User: The target is a Cupin type-2 domain-containing protein.

Target sequence: MPALDPTAVPETRGSGYPEPFRSRMGDRLKRRLGEACGLTKFGVNLVTLGSGGQSALRHWHSLEDEFVYVLAGEVVLVSDAGEQTLGAGTCAGYPAGRRDAHHFVNRGTVPAVYLEIGNRIDGDNAFYPDDDLMWCDGGDGAYGAHKDGRRYSD

Starting antibody Fv, numbered sequentially along each chain (H: heavy, L: light): VH: QVQLVQSGSEVKKPGASVKVSCKASGYTFTKYYLSWVRQAPGQGLEWMGWIEPVFGITKYGNNLQGRVTVTTDTSTATAYMEVRSLTSDDTAVYYCARLVSGLDDSGLDVWGQGTLVTVSS VL: DVVMTQSPLSLPVTLGQPASISCRSSQSLVNSDGNTFLNWFQQRPGQSPRRLIYKASNRSSGVPDRFSGSGSGTTFTLKISRVEAEDVGIYYCMQDKQVPLTFGQGTKVEIK

Folding the sequences together gives this model.
């Protein structure tokens, strides 16, 4: 297969979160590079995160590893240990099962660009210490619920 | 050591285009956005736009959208700004400036020497 | 757009005396984490602008300590504790909280 020009891969906006969480992501655009290359076992996304945007709700995964490499601008890594600034040329990784909930926030004026990589493992779940959200198995796919089990509207 | 060196002054007729260069040295060009600012004679400063040099992310000022294009060449660490369809209102000194944005620093921290563009019939 | 309004627009000063320049923004320049996105620049006659202050109160490297910035929200002040002859020029505030980046009209400082 020939090399891929990342800028030719369409940007997509939005997230798989239910409201009110979806709109909290802010200005976040993804180019799904892994899918464009036909990869199925792990995700590779080129993310442009605008001023005030965030990568995800602060979370950790039971079965999936996560890796982020910053390519342009600056993001703040918010984790259980505190906050750390990541500029271009820096990276962070979170192995599966580590309960150090994390996400990235752009607190600057200019967009940041980072590469996000994570494997895709059946039975994985994500956990959100700061938010009333959990994922439940609906038989034909996962759905978001309150931590008491009430389903968010879709 | 951080330095932005711009191309020389230009005289243009109305309707023409001008392209100003800004060569960076003393820092990693690809790690920072670069901004363009202009100043008409005896007037204040007007932000024109910025560019992220690797991915080409741009944003332009409201009054200049459609006539201004900012580009970079990362192999030569050089930014370019082009203004099309010039009028006498475009007579100004044009500056490039490095844009920092982050937790510890922000703003236009290093400026080029400026390029005078004169638009006259 | 965030409108930046400076006062005074002209400031005659006496050598060795303090000077003060005010800047007001039409919207708050403080973001959700408490950072203030206000800059001050000096432009000496015939020169390009030079950043003096960023994030309202931080002096840029190489800027003398007679320059100080203060303020938060929508009202900001640049102070020169003891004016020197080299301080003649035009001073601009600028916000970098949101696009478009916007400048005040400038304050011309000259020795009387």
């Amino acid at each position: 297969m020939p090399a891929l020009d990342p800028t030719a891969v369409p940007e997509t906006r939005g997230s798989g979160y239910p409201e009110p969480f979806r709109s909290r992501m802010g200005d976040r655009l993804k180019r799904r590079l892994g899918e464009a290359c036909g990869l199925t076992k792990f995700g590779v996304n080129l993310v442009t995160l605008g001023s005030g945007g965030q990568s995800a709700l602060r979370h950790w995964h039971s079965l999936e590893d996560e890796f982020v490499y910053v390519l342009a601008g600056e993001v703040v890594l918010v984790s259980d240990a505190g906050e750390q600034t990541l500029g271009a040329g820096t990276c962070a990784g979170y192995p599966a099962g580590r309960r150090d909930a994390h996400h990235f926030v752009n607190r600057g004026t200019v967009p940041a660009v980072y590469l996000e990589i994570g494997n895709r493992i059946d039975g994985d779940n994500a956990f959100y210490p700061d938010d009333d959200l959990m994922w439940c198995d609906g038989g034909d796919g996962a759905y978001g619920a309150h931590k008491d089990g009430r389903r968010y509207s879709d | 050591q951080v330095q932005l060196v711009q191309s020389g002054s230009e005289v243009k007729k109305p309707g023409a285009s001008v392209k100003v260069s800004c060569k960076a040295s003393g820092y990693t060009f690809t790690k920072y956005y670069l901004s363009w600012v202009r100043q008409a004679p005896g007037q204040g400063l007007e932000w024109m736009g910025w560019i992220e040099p690797v991915f080409g992310i741009t944003k332009y000022g409201n009054n200049l959208q459609g006539r201004v294009t900012v580009t970079t060449d990362t192999s030569t660490a050089t930014a370019y700004m082009e203004v099309r369809s010039l009028t006498s209102d475009d007579t100004a000194v044009y500056y490039c400036a490095r844009l920092v944005s982050g937790l510890d620093d922000s703003g236009l921290d290093v400026w080029g020497q400026g390029t005078l563009v004169t638009v006259s019939s | 757009d965030v409108v930046m309004t400076q006062s005074p627009l002209s400031l005659p000063v006496t050598l060795g005396q303090p000077a003060s320049i005010s800047c007001r923004s039409s919207q708050s320049l403080v973001n959700s984490d408490g950072n203030t996105f206000l800059n001050w620049f000096q432009q000496r006659p015939g020169q390009s602008p030079r950043r003096l202050i960023y994030k309202a109160s931080n002096r840029s490297s190489g800027v003398p300590d007679r320059f100080s910035g203060s303020g938060s929200g929508t009202t900001f002040t640049l102070k020169i504790s003891r004016v020197e002859a080299e301080d003649v020029g035009i001073y601009y505030c600028m916000q970098d909280k949101q696009v478009p980046l916007t400048f005040g009209q400038g304050t011309k400082v000259e020795i009387k």

Everything said here about structures and binding comes from computational prediction, not measurement.

The first trial is L:D96E, in CDR-L3. How does it fare?

Reply: It is predicted to be tolerated, with no real change. The backbone of L:Asp96 hydrogen-bonds to target Thr109, whereas the longer glutamate only grazes it. H:Ser101 gains a hydrogen bond to that threonine while other contacts come and go, so the changes may cancel. The starting design remains the incumbent.

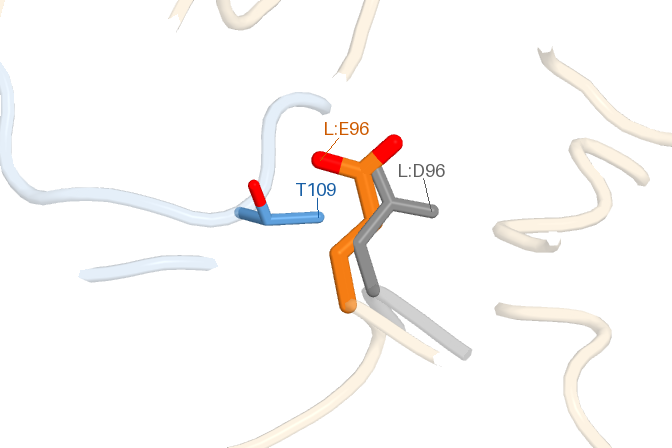
L:D96E beside target Thr109, with the old side chain gray, the new one orange and the target blue. Dashes in these pictures mark polar contacts in a single prediction; the text follows the consensus of the predictions, so the two can differ.

User: What about H:F55S, L:F37Y and L:K97Q together?

Reply: The combination is predicted to be severely damaging, leaving no reliable binding pose. H:Phe55 in CDR-H2 rests against target Leu46, Leu71, Ala72 and Val113, a hydrophobic patch that a small polar serine would cover poorly. The two light-chain residues only brush the target's loop around Thr109. Losing the phenylalanine is a plausible cause, but the three effects cannot be separated.

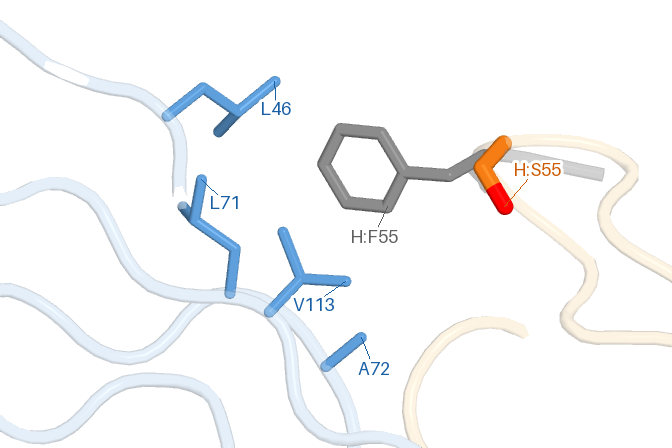
H:F55S overlaid on the incumbent's pose, with target Leu46, Leu71, Ala72 and Val113.

User: And H:L34M, in CDR-H1?

Reply: This is predicted to be damaging. Neither leucine nor methionine keeps steady contact with the target, yet H:Trp50 loses its packing against target Thr109 and H:Phe55 its contact with target Leu46. The effect is presumably indirect, perhaps a shift in how the binding loops are supported.

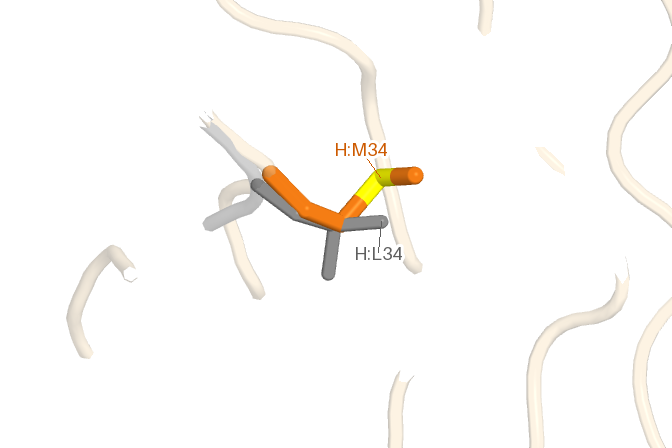
H:L34M, with no target residue near enough to show.

User: What happens with H:K31L, H:Y33F and L:F37V?

Reply: Together they are predicted to be highly damaging, and no dependable complex emerges. H:Tyr33 in CDR-H1 lies against target Val110 and Pro111 and hydrogen-bonds to the proline's backbone. Phenylalanine keeps the ring but lacks the hydroxyl. H:Lys31 and L:Phe37 make only glancing contacts, which makes the tyrosine the likeliest suspect, though it is not isolated here.

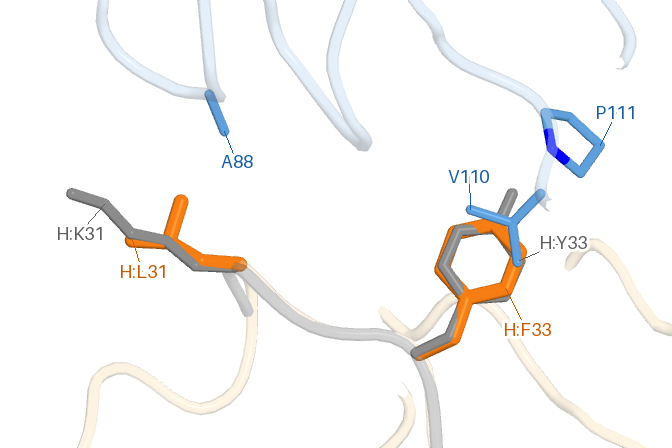
H:Y33F and H:K31L superimposed on the incumbent's pose, near target Ala88, Val110 and Pro111.

User: How does H:G102M do, in CDR-H3?

Reply: It is predicted to be very damaging, with no convincing pose. H:Gly102 just skims target Glu74, so there is little direct contact to lose. There may be no room for a side chain, or the loop may need a backbone shape that glycine adopts most easily.

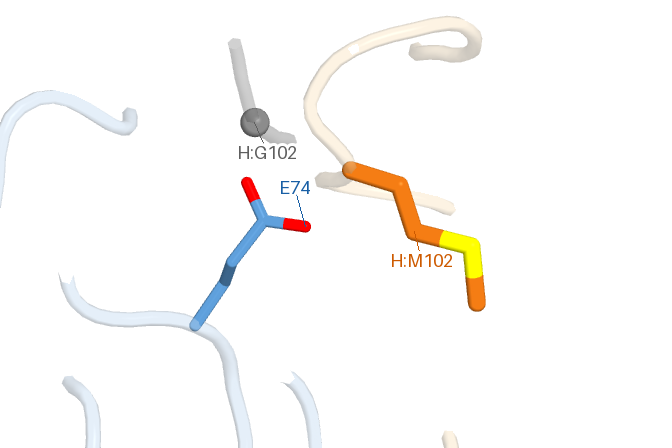
H:G102M next to target Glu74.

User: And its neighbor, with H:S101L?

Reply: That mutation is predicted to be severely damaging, and the antibody cannot be placed with confidence. H:Ser101 hydrogen-bonds to the backbone of target Thr109 and Val110 and also nestles against the valine. Leucine has no hydroxyl and needs more space, and either could disrupt this close fit.

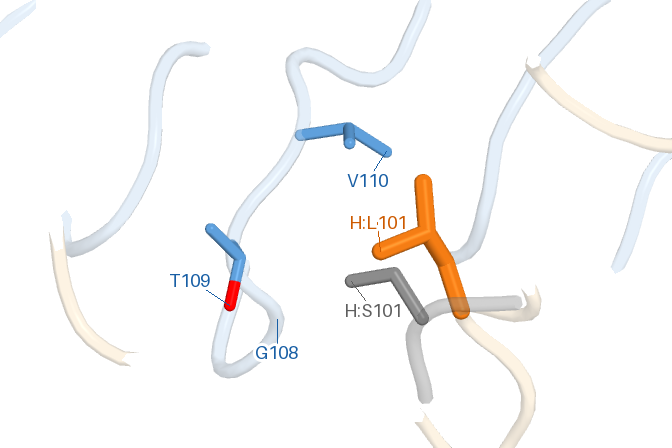
H:S101L placed on the incumbent's pose, with target Gly108, Thr109 and Val110.

User: What does H:Y33N do?

Reply: It too is predicted to be highly damaging, yielding no trustworthy pose. Asparagine can form hydrogen bonds, but it is probably too short to reach the backbone of target Pro111, and it has no ring to lay against Val110 and Pro111. Polarity alone does not appear to replace this tyrosine.

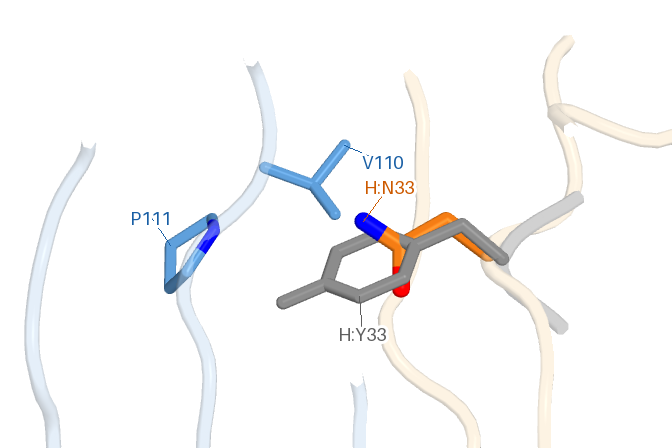
H:Y33N set onto the incumbent's pose, by target Val110 and Pro111.

User: How about H:F55I, H:L103R and L:K97S?

Reply: This set is predicted to be advantageous, and it becomes the incumbent. In CDR-H3, H:Arg103 keeps the backbone hydrogen bond that leucine makes to target Glu74, and adds packing against Val76 and a salt bridge to Glu83. Its long aliphatic stem and charged tip suit a surface with hydrophobic and acidic residues close together.

H:Ile55 still covers target Leu71 and Val113 but gives up Leu46 and Ala72, while L:Ser97 grazes Thr109 much as the lysine does. Elsewhere, H:Ile57 loses contact with target Pro111, and L:Asn31 its hydrogen bond to target Arg107. The arginine's new contacts are a plausible source of the gain, but credit belongs to the set.

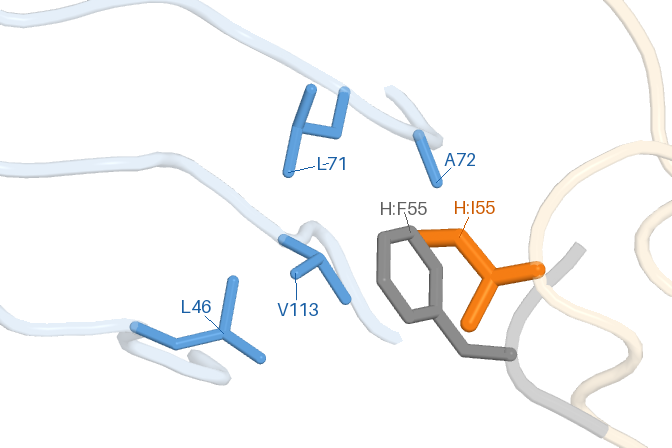
H:F55I with target Leu46, Leu71, Ala72 and Val113.

User: What comes of H:Y33F, H:W50R and H:E52D?

Reply: They are predicted to be severely damaging, with no credible pose. In CDR-H2, H:Trp50 packs against target Thr109 and Val110, and H:Glu52 against Ala72. The mutations replace a broad aromatic face with a charge, shorten the acid and remove the hydroxyl of H:Tyr33. Any of these could contribute.

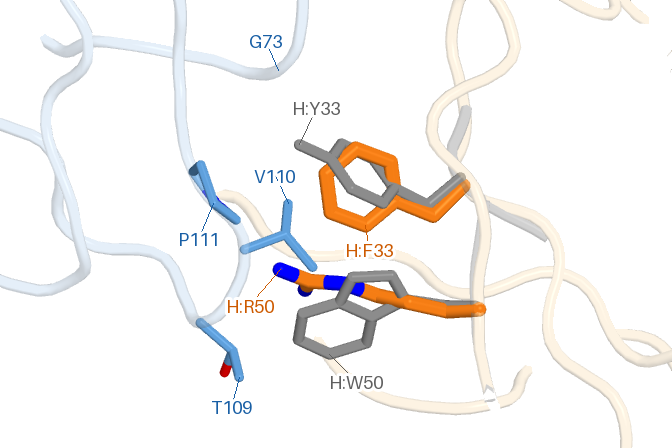
H:Y33F and H:W50R overlaid on the incumbent's pose, with target Gly73, Thr109, Val110 and Pro111.

User: And H:S106N, in CDR-H3?

Reply: This one is predicted to be advantageous and is carried forward. The serine has no lasting target contact, whereas H:Asn106 packs against target Gly108 and hydrogen-bonds to both the backbone and side chain of Thr109. The amide's extra reach, with both a donor and an acceptor, likely explains the gain. The light chain also picks up hydrogen bonds to target Gly52, Arg107 and Thr109, although H:Ile55 slips off Leu71.

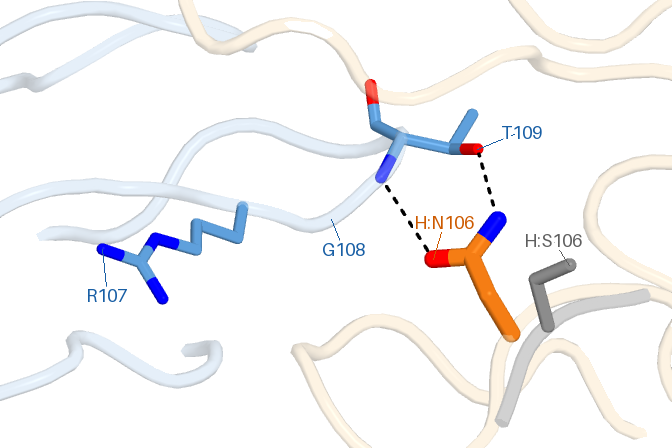
H:S106N beside target Arg107, Gly108 and Thr109.

User: What is the effect of H:K31F, in CDR-H1?

Reply: It is predicted to be strongly damaging. Where the lysine only brushes target Ala88, phenylalanine packs against Ala88 and Gly89, but L:Asp33 loses its salt bridge to target Arg107. The ring may nudge the antibody out of position, though the contacts do not fully explain so large a drop. Added contact is not necessarily a gain.

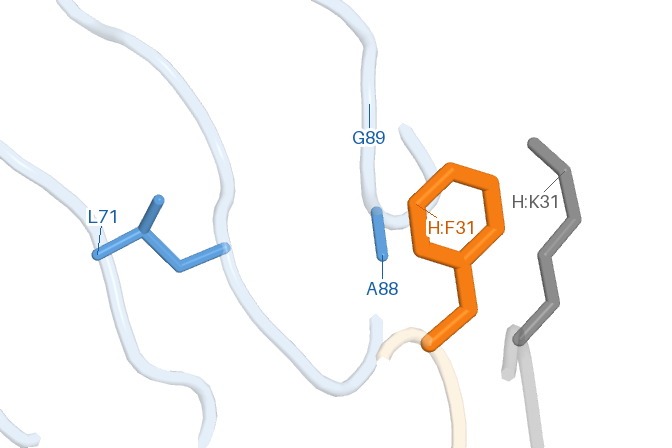
H:K31F near target Leu71, Ala88 and Gly89.

User: How does H:R103V compare with the incumbent?

Reply: The swap is predicted to be very damaging. Valine retains the backbone hydrogen bond to target Glu74 and the arginine's contact with Thr85, but loses the Val76 packing and the Glu83 salt bridge. H:Trp50, H:Ile55 and H:Asn106 also shed contacts. This single mutation suggests that the arginine's reach and charge help to hold the wider interface in place.

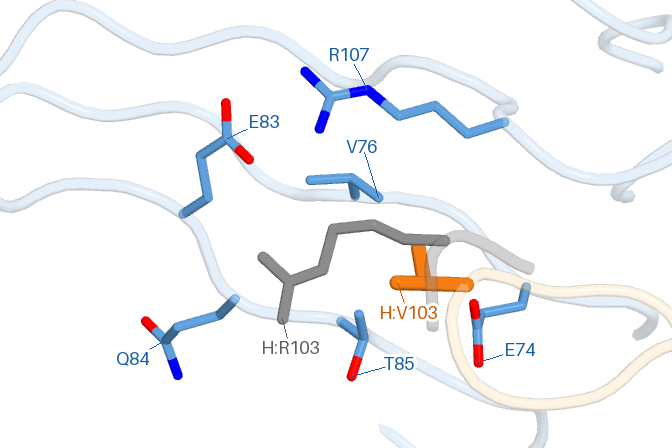
H:R103V among target Glu74, Val76, Glu83 and Thr85.

User: What about L:D33S, in CDR-L1?

Reply: It is predicted to be tolerated, making little difference, so the incumbent keeps its aspartate. Serine still packs against target Arg107 but cannot form the salt bridge. L:Asn35 gains a hydrogen bond to that arginine's backbone, while L:Lys55 and L:Asp96 each lose one to the target. The salt bridge seems dispensable, so its loss alone probably does not explain H:K31F.

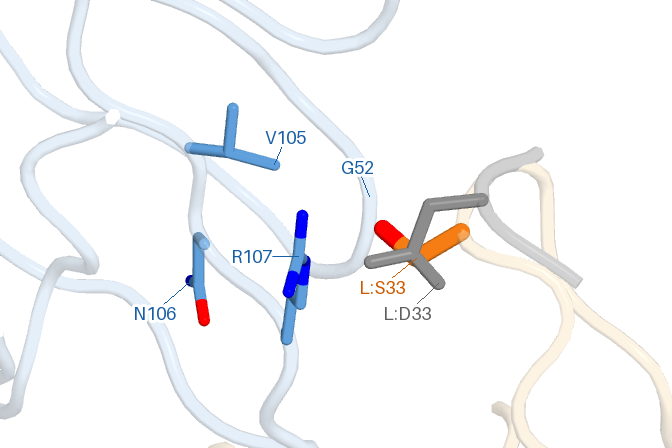
L:D33S with target Gly52, Val105, Asn106 and Arg107.

User: And H:L99M, in CDR-H3?

Reply: The methionine is predicted to be advantageous and joins the incumbent. Leucine packs only against target Val110, while the longer, more flexible H:Met99 reaches Thr109 too, and H:Ile55 regains target Leu71. The light-chain hydrogen bonds that arrive with H:S106N disappear, which suggests that a snug fit against this loop matters more than those bonds.

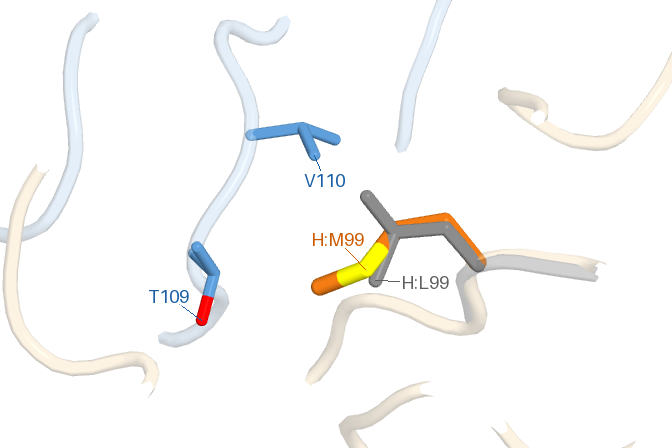
H:L99M against target Thr109 and Val110.

User: What does H:S101V do?

Reply: It is predicted to be severely damaging, leaving no reliable pose. Valine is smaller than the leucine tried earlier, but it likewise cannot make the serine's side-chain hydrogen bonds to the backbone of target Thr109 and Val110. The two results point to a need for the hydroxyl, for very little bulk, or for both.

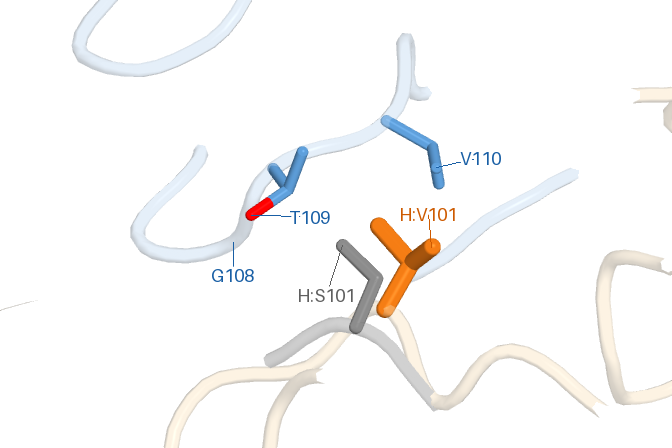
H:S101V superimposed on the incumbent's pose, with target Gly108, Thr109 and Val110.

User: Which design is best overall?

Reply: The incumbent carrying H:F55I, H:L99M, H:L103R, H:S106N and L:K97S. It is predicted to be far better than the start, with a confidently modelled interface.

Its sequence is: VH: QVQLVQSGSEVKKPGASVKVSCKASGYTFTKYYLSWVRQAPGQGLEWMGWIEPVIGITKYGNNLQGRVTVTTDTSTATAYMEVRSLTSDDTAVYYCARMVSGRDDNGLDVWGQGTLVTVSS VL: DVVMTQSPLSLPVTLGQPASISCRSSQSLVNSDGNTFLNWFQQRPGQSPRRLIYKASNRSSGVPDRFSGSGSGTTFTLKISRVEAEDVGIYYCMQDSQVPLTFGQGTKVEIK

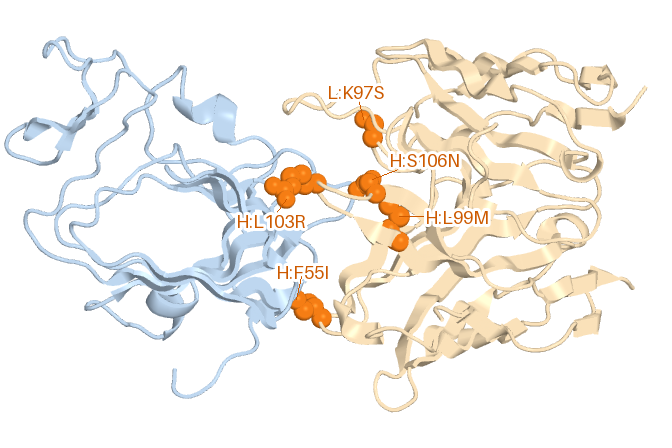
The final complex, with the target pale blue, the binder pale orange and the changed side chains as orange spheres.

User: What does this target want from a binder?

Reply: The predictions favor a close grip on the target loop from Arg107 to Pro111, pairing hydrogen bonds to its backbone with packing around Thr109, Val110 and Pro111. Three polar residues supply those bonds: H:Tyr33 with its ring and hydroxyl, the small H:Ser101, and H:Asn106 with its amide. The flexible, hydrophobic H:Met99 and the aromatic H:Trp50 add packing, although the tryptophan is never tested alone.

On the neighboring strands, the predictions favor a long, positive side chain, H:Arg103, spanning target Val76 and Glu83. A hydrophobic residue such as H:Ile55 covers target Leu71 and Val113. The light chain appears more forgiving, accepting L:D33S and L:D96E.

The models argue against hydrophobic replacements for H:Ser101, a large side chain in place of H:Gly102, and a short, uncharged one in place of H:Arg103. They also disfavor giving up the ring of H:Tyr33, adding a ring at H:Lys31, and swapping H:Leu34 for methionine, even though that position makes no steady contact with the target.